# Editing a nanobody against a Rhodospirillales protein

The target is a carboxypeptidase regulatory-like domain-containing protein from Rhodospirillales.

Target sequence: MKRFFVFALFVLMFAAHHNPVAAQITMSRPLYEPSTRFVEKDFKWSAKKGTGVISGLATLRSPGGYIQTADGEEVTLIAKNAYTDEIVSKTREDGFFDEYLNVKKNPKYDKYRITQMADKKGGFRFENLPAGKWYIVTRVIWYTRDQTSQMHVNGGLLWGEISLSDGQVRDDIKLNSIIHMTK

Starting nanobody, numbered sequentially along the chain: EVQLQASGGGLVQAGGSLRLSCAASGSIDNIITMAWYRQSPGKERELVAKSYYGRPTYADSVKGRFTISNDAAKNTVDLQMNSLKPEDTAVYYCNAIKLLDSSESYVVSMVWGQGTQVTVSS

A model of the two together, with the target as the first chain:
Amino acid sequence: MKRFFVFALFVLMFAAHHNPVAAQITMSRPLYEPSTRFVEKDFKWSAKKGTGVISGLATLRSPGGYIQTADGEEVTLIAKNAYTDEIVSKTREDGFFDEYLNVKKNPKYDKYRITQMADKKGGFRFENLPAGKWYIVTRVIWYTRDQTSQMHVNGGLLWGEISLSDGQVRDDIKLNSIIHMTK
Amino acid sequence: EVQLQASGGGLVQAGGSLRLSCAASGSIDNIITMAWYRQSPGKERELVAKSYYGRPTYADSVKGRFTISNDAAKNTVDLQMNSLKPEDTAVYYCNAIKLLDSSESYVVSMVWGQGTQVTVSS
């Protein structure tokens, strides 16, 4: 009974969160090749095992006052370094809400991306992290219809920089402002 | 709400030119981005040109050939397409991104215009 109810509730929330036809438009951006050289040494520290934790919530408040969450969206950690600094800067400039720069695929870069799916409340948790400076990126997205039945895609990219000490537990992270503008 | 209307598509020979226009109407305050995307059959919709706070950026495949321009008085964004190639054949869509004020943060809203067909014959 309890497990079936949780499963049924999850299905209903997923169906209610289901993207309308307009949200099924798949977009691509041109491949972006950073001018900063990729230096794997600047990432290797982030692949080590540690005891640090980064945890928190990713949410936005809609103009109507409702809390929207990053439910079903990837939350990504990546090492902060000169290469990722350029990517973040360009994303803040050009990436808006449902995309970030389509960086030219590099197997070594993708190796260092650490991802988790946000839960229904927009919660995320990363464990076993080494000390260092991290970028965290996700998005919050929701859909509305106007009087002409035209779908609007709403939300934005959420971004953070986190300095993690050895063994530190950061369980108070709040991603609640879009990367391009904050209040 | 913002309404978008795209126009200016058509048939043109390779090497020719076309000018697309996207007019915004309705609640046009705080539009921060207007852009052109294109989509060929069986492919994803791809960014062609973007005007972010009036600053243009372009896909590599169109740099030097296409120019995006913004007319704030008319609330239009145009795409001048020169030196057209058969691979530029696609349905072209404009979109706009509007900044909405929320109590704790800003959020964005994206709206798409109707497509306009561009066909470049060899």

All structures and binding outcomes here are computed predictions rather than measurements.

## M110L

Q: Tell me if M110L, in the binder's CDR3 loop, compromises predicted binding.

A: No, predicted binding is intact. Like methionine, leucine rests against target Phe97 and keeps the backbone hydrogen bond with target Val153, so either hydrophobic side chain seems to serve. The starting design remains the running best.

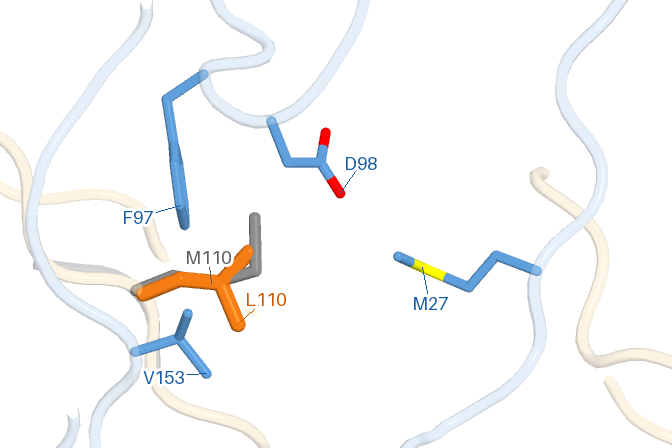
M110L beside target Met27, Phe97 and Val153, with the old side chain gray, the new one orange and target residues blue. Here and below, any dashes link polar atoms that lie close in one sampled model; the text goes by what most predictions agree on, which may be fewer bonds.

## L99M and M110V

Q: Classify the predicted effect of the CDR3 edits L99M and M110V on binding as increased, decreased or unchanged.

A: Decreased, so neither is kept. Binder residue 99 shifts from target Met181 to Ile178, while Val110 retains the contacts with target Phe97 and Val153 and adds Tyr100. Binder Asp101 and Ser102 lose their bonds to target Lys183, suggesting a disturbed loop that either edit could cause.

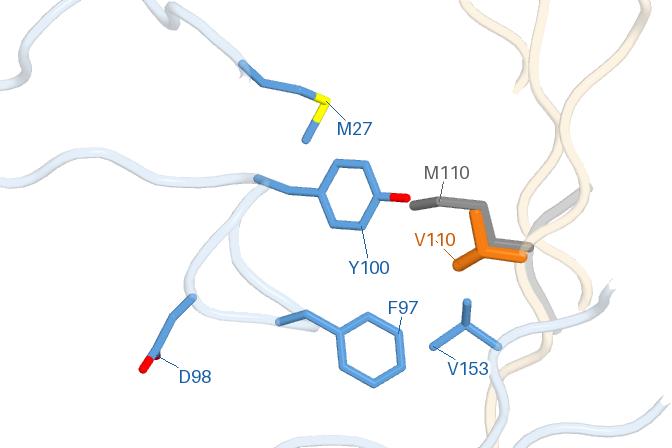
M110V with target Phe97, Tyr100 and Val153.

## S102T

Q: If we swap in S102T in CDR3, does the modelled binder hold onto the target any differently?

A: Yes, it is predicted to hold on better. Serine hydrogen-bonds to target Lys183 and the backbone of Arg61 and Ser62. Threonine keeps only the Arg61 bond but nestles against target Arg61, Ser62 and Pro63, and binder Ser105 gains contacts with target Leu60 and Arg61. The added methyl group may seat the loop more snugly. This mutant becomes the running best.

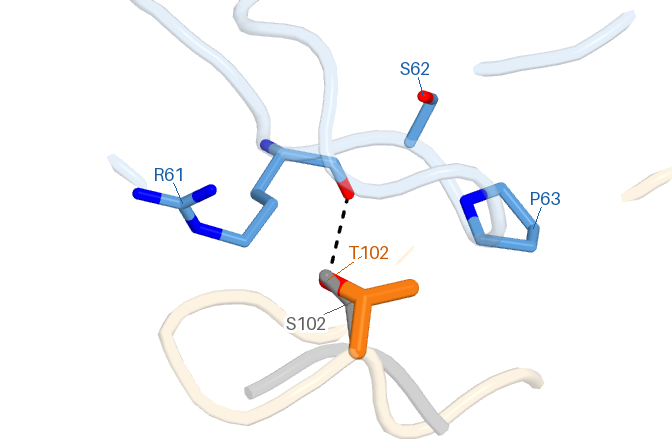
S102T with target Arg61, Ser62 and Pro63.

## Y52E and V111H

Q: Claim: the mutant with Y52E in CDR2 and V111H in CDR3 is predicted to bind about as well as the running best. True or false?

A: False; it is predicted to bind worse and is dropped. Like tyrosine, Glu52 only grazes target Glu93, but it brings a like charge. Val111 lies against target Gln150 and His152; histidine gives up the former and hydrogen-bonds to the latter. Binder Ser109 meanwhile loses its bonds to target His152 and Asn154, perhaps a poor trade.

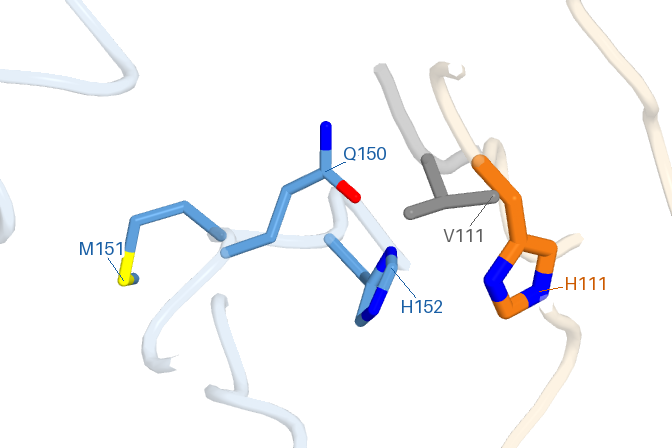
V111H with target Gln150, Met151 and His152.

## T33K and V107F

Q: Could you advise whether T33K in CDR1 and V107F in CDR3 weaken or strengthen the predicted grip?

A: Neither; the predicted grip is essentially unchanged, and the running best stands. Binder residue 33 makes no lasting contact before or after. Phe107 keeps valine's contacts with target Leu60, Trp142 and Gly155 and extends to Ser62, Pro63 and Asn154, so a ring appears to fit. Lost framework contacts with target Ile25 and Thr26 may offset that gain.

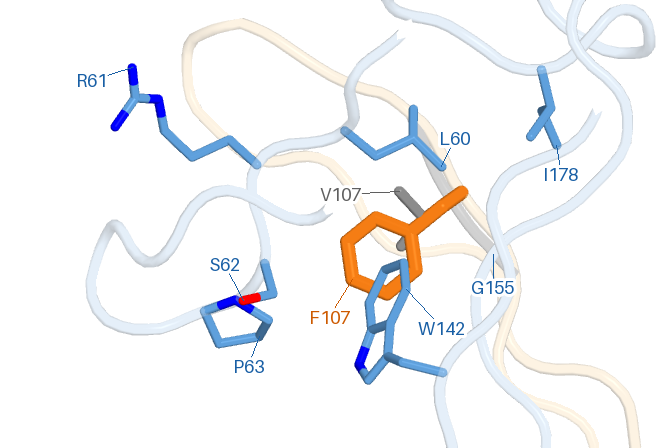
V107F with target Leu60, Ser62, Pro63, Trp142 and Gly155.

## Y52R and D101Q

Q: Tell me if Y52R in CDR2 together with D101Q in CDR3 compromises predicted binding.

A: Yes, predicted binding suffers, and both are discarded. Arg52 turns a glancing contact with target Glu93 into a hydrogen bond to its backbone. However, neutral Gln101 cannot maintain aspartate's salt bridge with target Lys183, and binder Thr102 loses its bond to target Arg61. These losses plausibly outweigh the new bond.

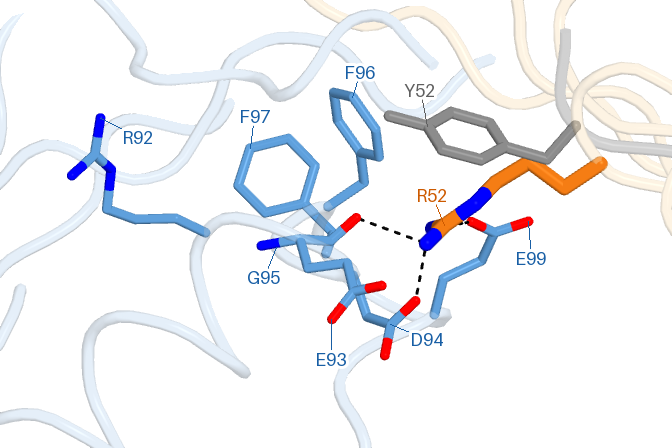
Y52R with target Glu93, Asp94 and Phe96.

## T102N and V111P

Q: Is predicted binding increased, decreased or unchanged by the CDR3 edits T102N and V111P?

A: Sharply decreased, so the running best stays. The mutant cannot be placed reliably on the target, leaving its contacts unknown. The edits replace threonine beside target Arg61 to Pro63 and valine beside target Gln150 and His152. Proline lacks a backbone NH and could distort this strand-pairing stretch, though asparagine may contribute.

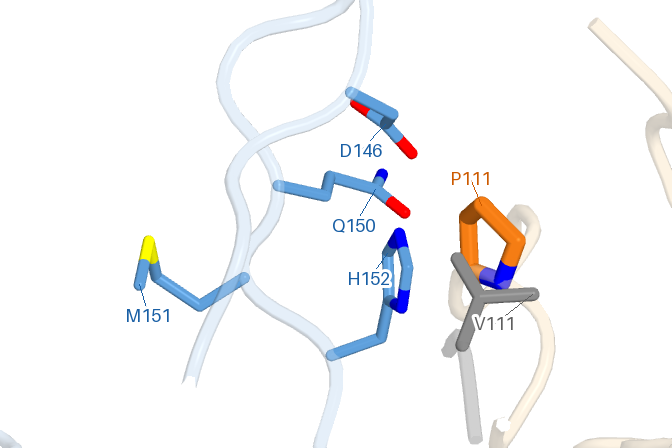
V111P with target Gln150, Met151 and His152.

## S109N and M110L

Q: If we swap in S109N and M110L in CDR3, does the modelled hold change?

A: Yes, the predicted hold improves, and this becomes the running best. Asn109 hydrogen-bonds to target His152 and Asn154 as serine does, and Leu110 preserves the pairing with target Val153. Binder Trp112 gains a backbone bond with target Met151, which may extend the strand pairing. M110L alone is neutral in the starting design, hinting at a role for asparagine, but S109N is not tested separately.

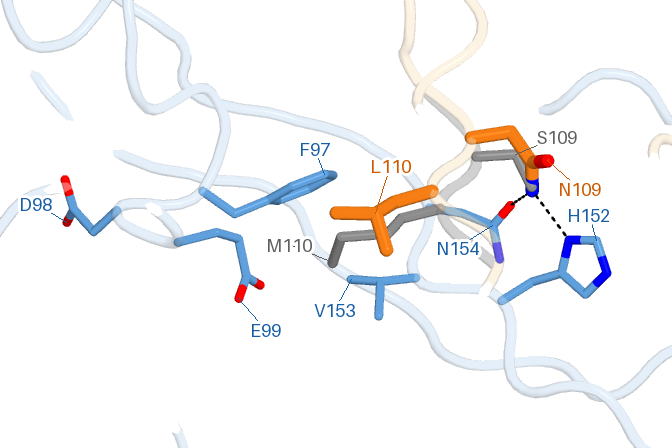
S109N and M110L with target Phe97, His152, Val153 and Asn154.

## T102D and Y106S

Q: Claim: the CDR3 mutant with T102D and Y106S matches the running best in predicted binding. True or false?

A: False; its predicted binding is weaker, and it is set aside. Asp102 loses threonine's contacts with target Arg61 to Pro63, perhaps because a charged group prefers water to that snug site. Ser106 trades tyrosine's contact with target Lys183 for a hydrogen bond to the backbone of Ile178. The salt bridge from binder Glu104 to target Arg61 also disappears.

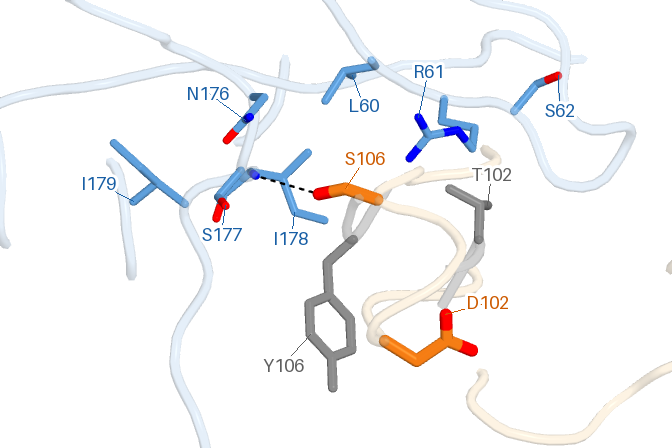
T102D and Y106S with target Arg61, Ser62 and Ile178.

## V108I and N109D

Q: Do the CDR3 edits V108I and N109D weaken or strengthen the predicted grip?

A: They greatly weaken the predicted grip and are not kept. No trustworthy bound arrangement emerges. In the running best, Val108 touches target Phe97 and pairs with Gly155, while Asn109 bonds to target His152 and Asn154. Isoleucine might crowd its site, or aspartate, whose side chain cannot donate hydrogen bonds, might suit those partners poorly.

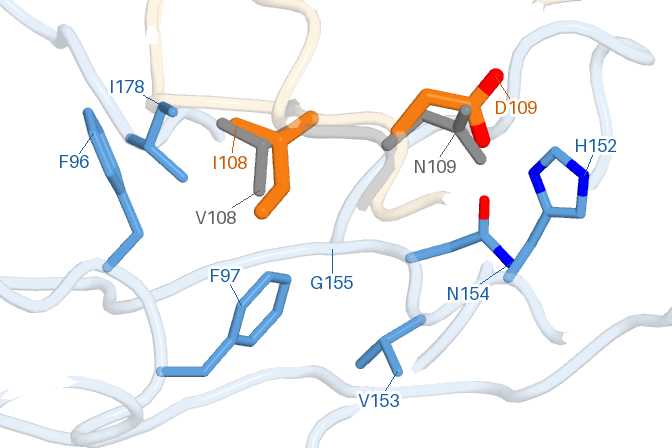
V108I and N109D laid onto the earlier design's pose, with target Phe97, His152, Asn154 and Gly155.

## R55D and Y106I

Q: Tell me if R55D in CDR2 plus Y106I in CDR3 compromises predicted binding.

A: It doesn't; predicted binding strengthens, giving a new running best. Arg55 only brushes target Glu93, and aspartate makes no lasting contact. Ile106 leaves target Lys183 to lie against Ile178, with its backbone bonding to Ser177 and Ile178. Binder Tyr53 and Leu99 also engage target His180. Isoleucine's preference for an extended backbone may help, although neither edit is tested alone.

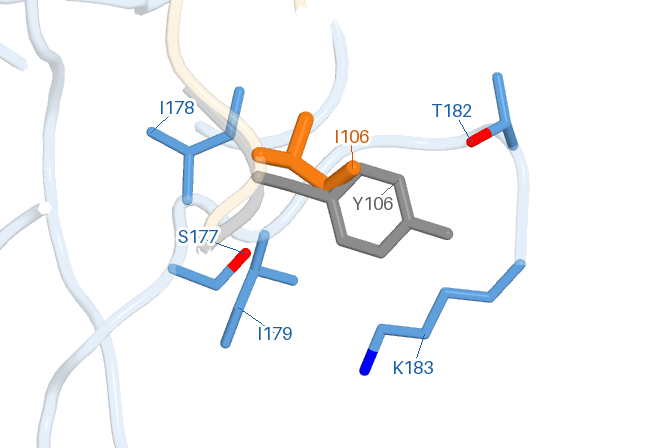
Y106I with target Ser177, Ile178 and Lys183.

## L100F and V108G

Q: Classify the predicted effect of L100F and V108G, both in CDR3, as increased, decreased or unchanged binding.

A: Greatly decreased, so both are dropped. Phe100 makes fuller contact with target Pro63 than leucine does. Gly108 keeps the backbone bond to target Gly155 but loses valine's contacts with Phe96 and Phe97, and binder Ile32 also leaves target Phe96. An emptied hydrophobic site and a floppier backbone are the likelier causes.

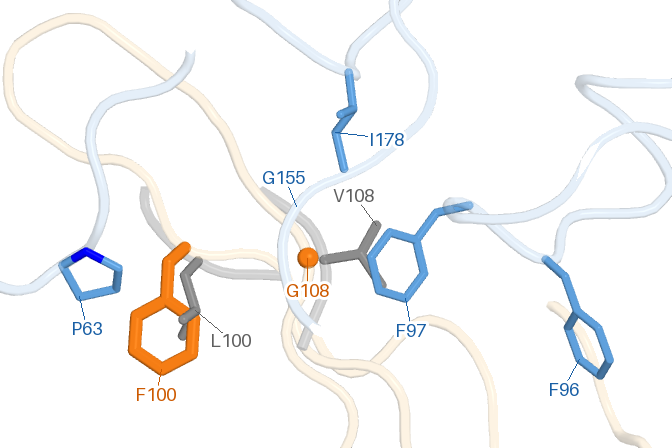
L100F and V108G with target Pro63, Phe96, Phe97 and Gly155.

## S105Q

Q: If we swap in S105Q in CDR3, does the modelled binder hold on any differently?

A: Yes, the predicted hold loosens, and serine stays. Glutamine keeps the contacts with target Leu60 and Arg61 but loses the hydrogen bond to the backbone of Asn176. Binder Tyr52, Tyr53 and Thr102 also lose their bonds to target Glu93, His180 and Arg61, respectively. The longer side chain may fit poorly in this version of the loop.

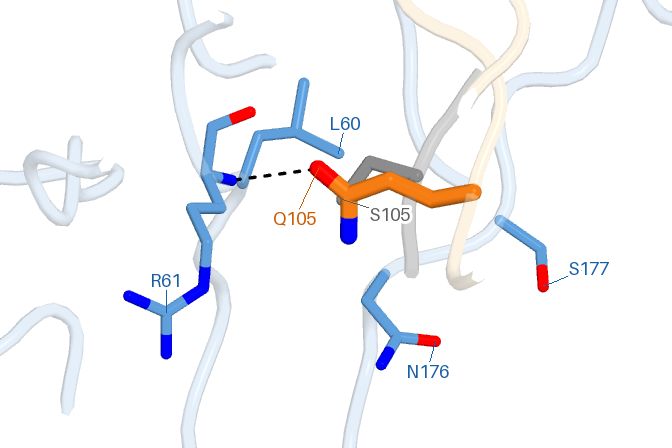
S105Q with target Leu60, Arg61 and Asn176.

## T102V and S105Q

Q: Claim: the CDR3 mutant with T102V and S105Q is predicted to bind about as well as the running best. True or false?

A: True, about equally, so the running best stands. Val102 lacks threonine's hydroxyl bond but lies against target Arg61 and Pro63. Gln105 still bonds to target Arg61 and again misses Asn176. Valine thus seems to offset the cost of S105Q, though the contacts do not explain how. A branched shape at binder position 102 may matter more than a hydroxyl.

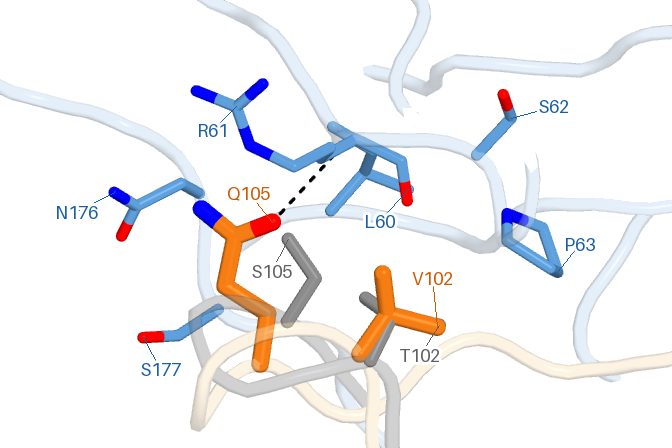
T102V and S105Q with target Arg61, Pro63 and Asn176.

## Y53L and V107E

Q: Could you advise whether Y53L in CDR2 and V107E in CDR3 weaken or strengthen the predicted grip?

A: They severely weaken the predicted grip and are discarded. The modelled placement is too uncertain to read contacts from. Leucine cannot reproduce Tyr53's hydrogen bond to target His180, and glutamate would put a charge where Val107 meets hydrophobic target Leu60 and Trp142. Either could be costly.

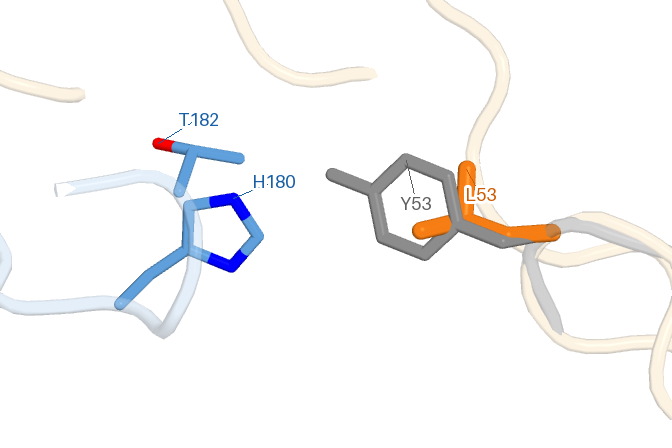
Y53L laid onto the earlier design's pose, with target His180 and Thr182.

## L99S and L110N

Q: Tell me if the CDR3 edits L99S and L110N compromise predicted binding.

A: Yes, predicted binding falls steeply, and neither is kept. No dependable complex is predicted. The leucines lie against target His180 and Phe97, respectively, and smaller polar replacements probably cover those rings poorly. Their separate shares are unknown.

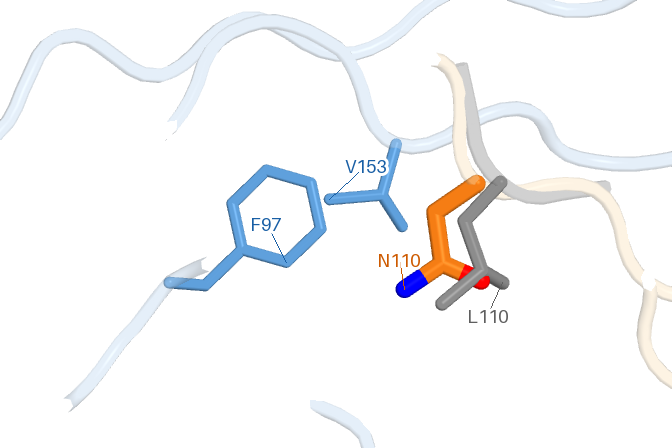
L110N laid onto the earlier design's pose, with target Phe97 and Val153.

## The final design

The best design carries R55D, S102T, Y106I, S109N and M110L, and is predicted to bind far better than the start, with a confidently modelled interface.

Final sequence: EVQLQASGGGLVQAGGSLRLSCAASGSIDNIITMAWYRQSPGKERELVAKSYYGDPTYADSVKGRFTISNDAAKNTVDLQMNSLKPEDTAVYYCNAIKLLDTSESIVVNLVWGQGTQVTVSS

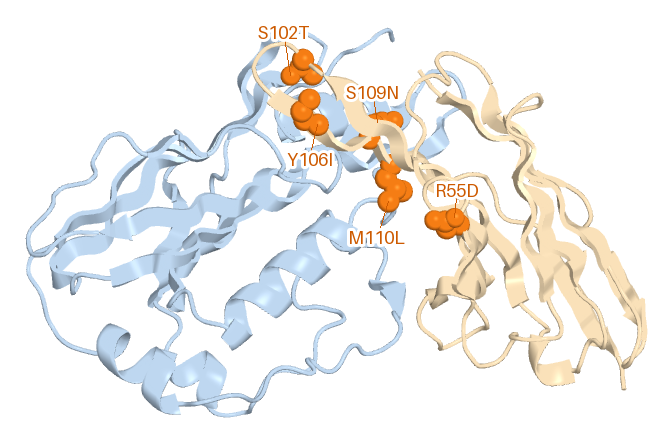
The final complex, with the target pale blue, the binder pale orange and side chains that differ from the start as orange spheres.

## What this target wants

The predictions favor a CDR3 whose backbone pairs with target Met151, Val153, Gly155 and Ile178. Along it, they favor hydrophobic side chains: valine or phenylalanine at binder 107 against target Leu60 and Trp142, valine at 108 against Phe96 and Phe97, and leucine or methionine at 110 against Phe97. Between them, binder 109 suits a neutral polar residue, preferably asparagine, facing target His152 and Asn154.

Near target Arg61, the favored binder residues are a compact, branched one at 102, serine at 105 when 102 is threonine, and salt-bridging Glu104. Binder Ile106 covers target Ile178, while binder Tyr53 and Leu99 meet target His180. Framework residues 37, 44, 45 and 112 hold target Ile25 to Ser28.

The predictions disfavor charge at binder 102, 107 or 109, glycine or isoleucine at 108, small polar residues at 99 and 110, and proline or histidine at 111. These warnings come from paired edits, so each is provisional.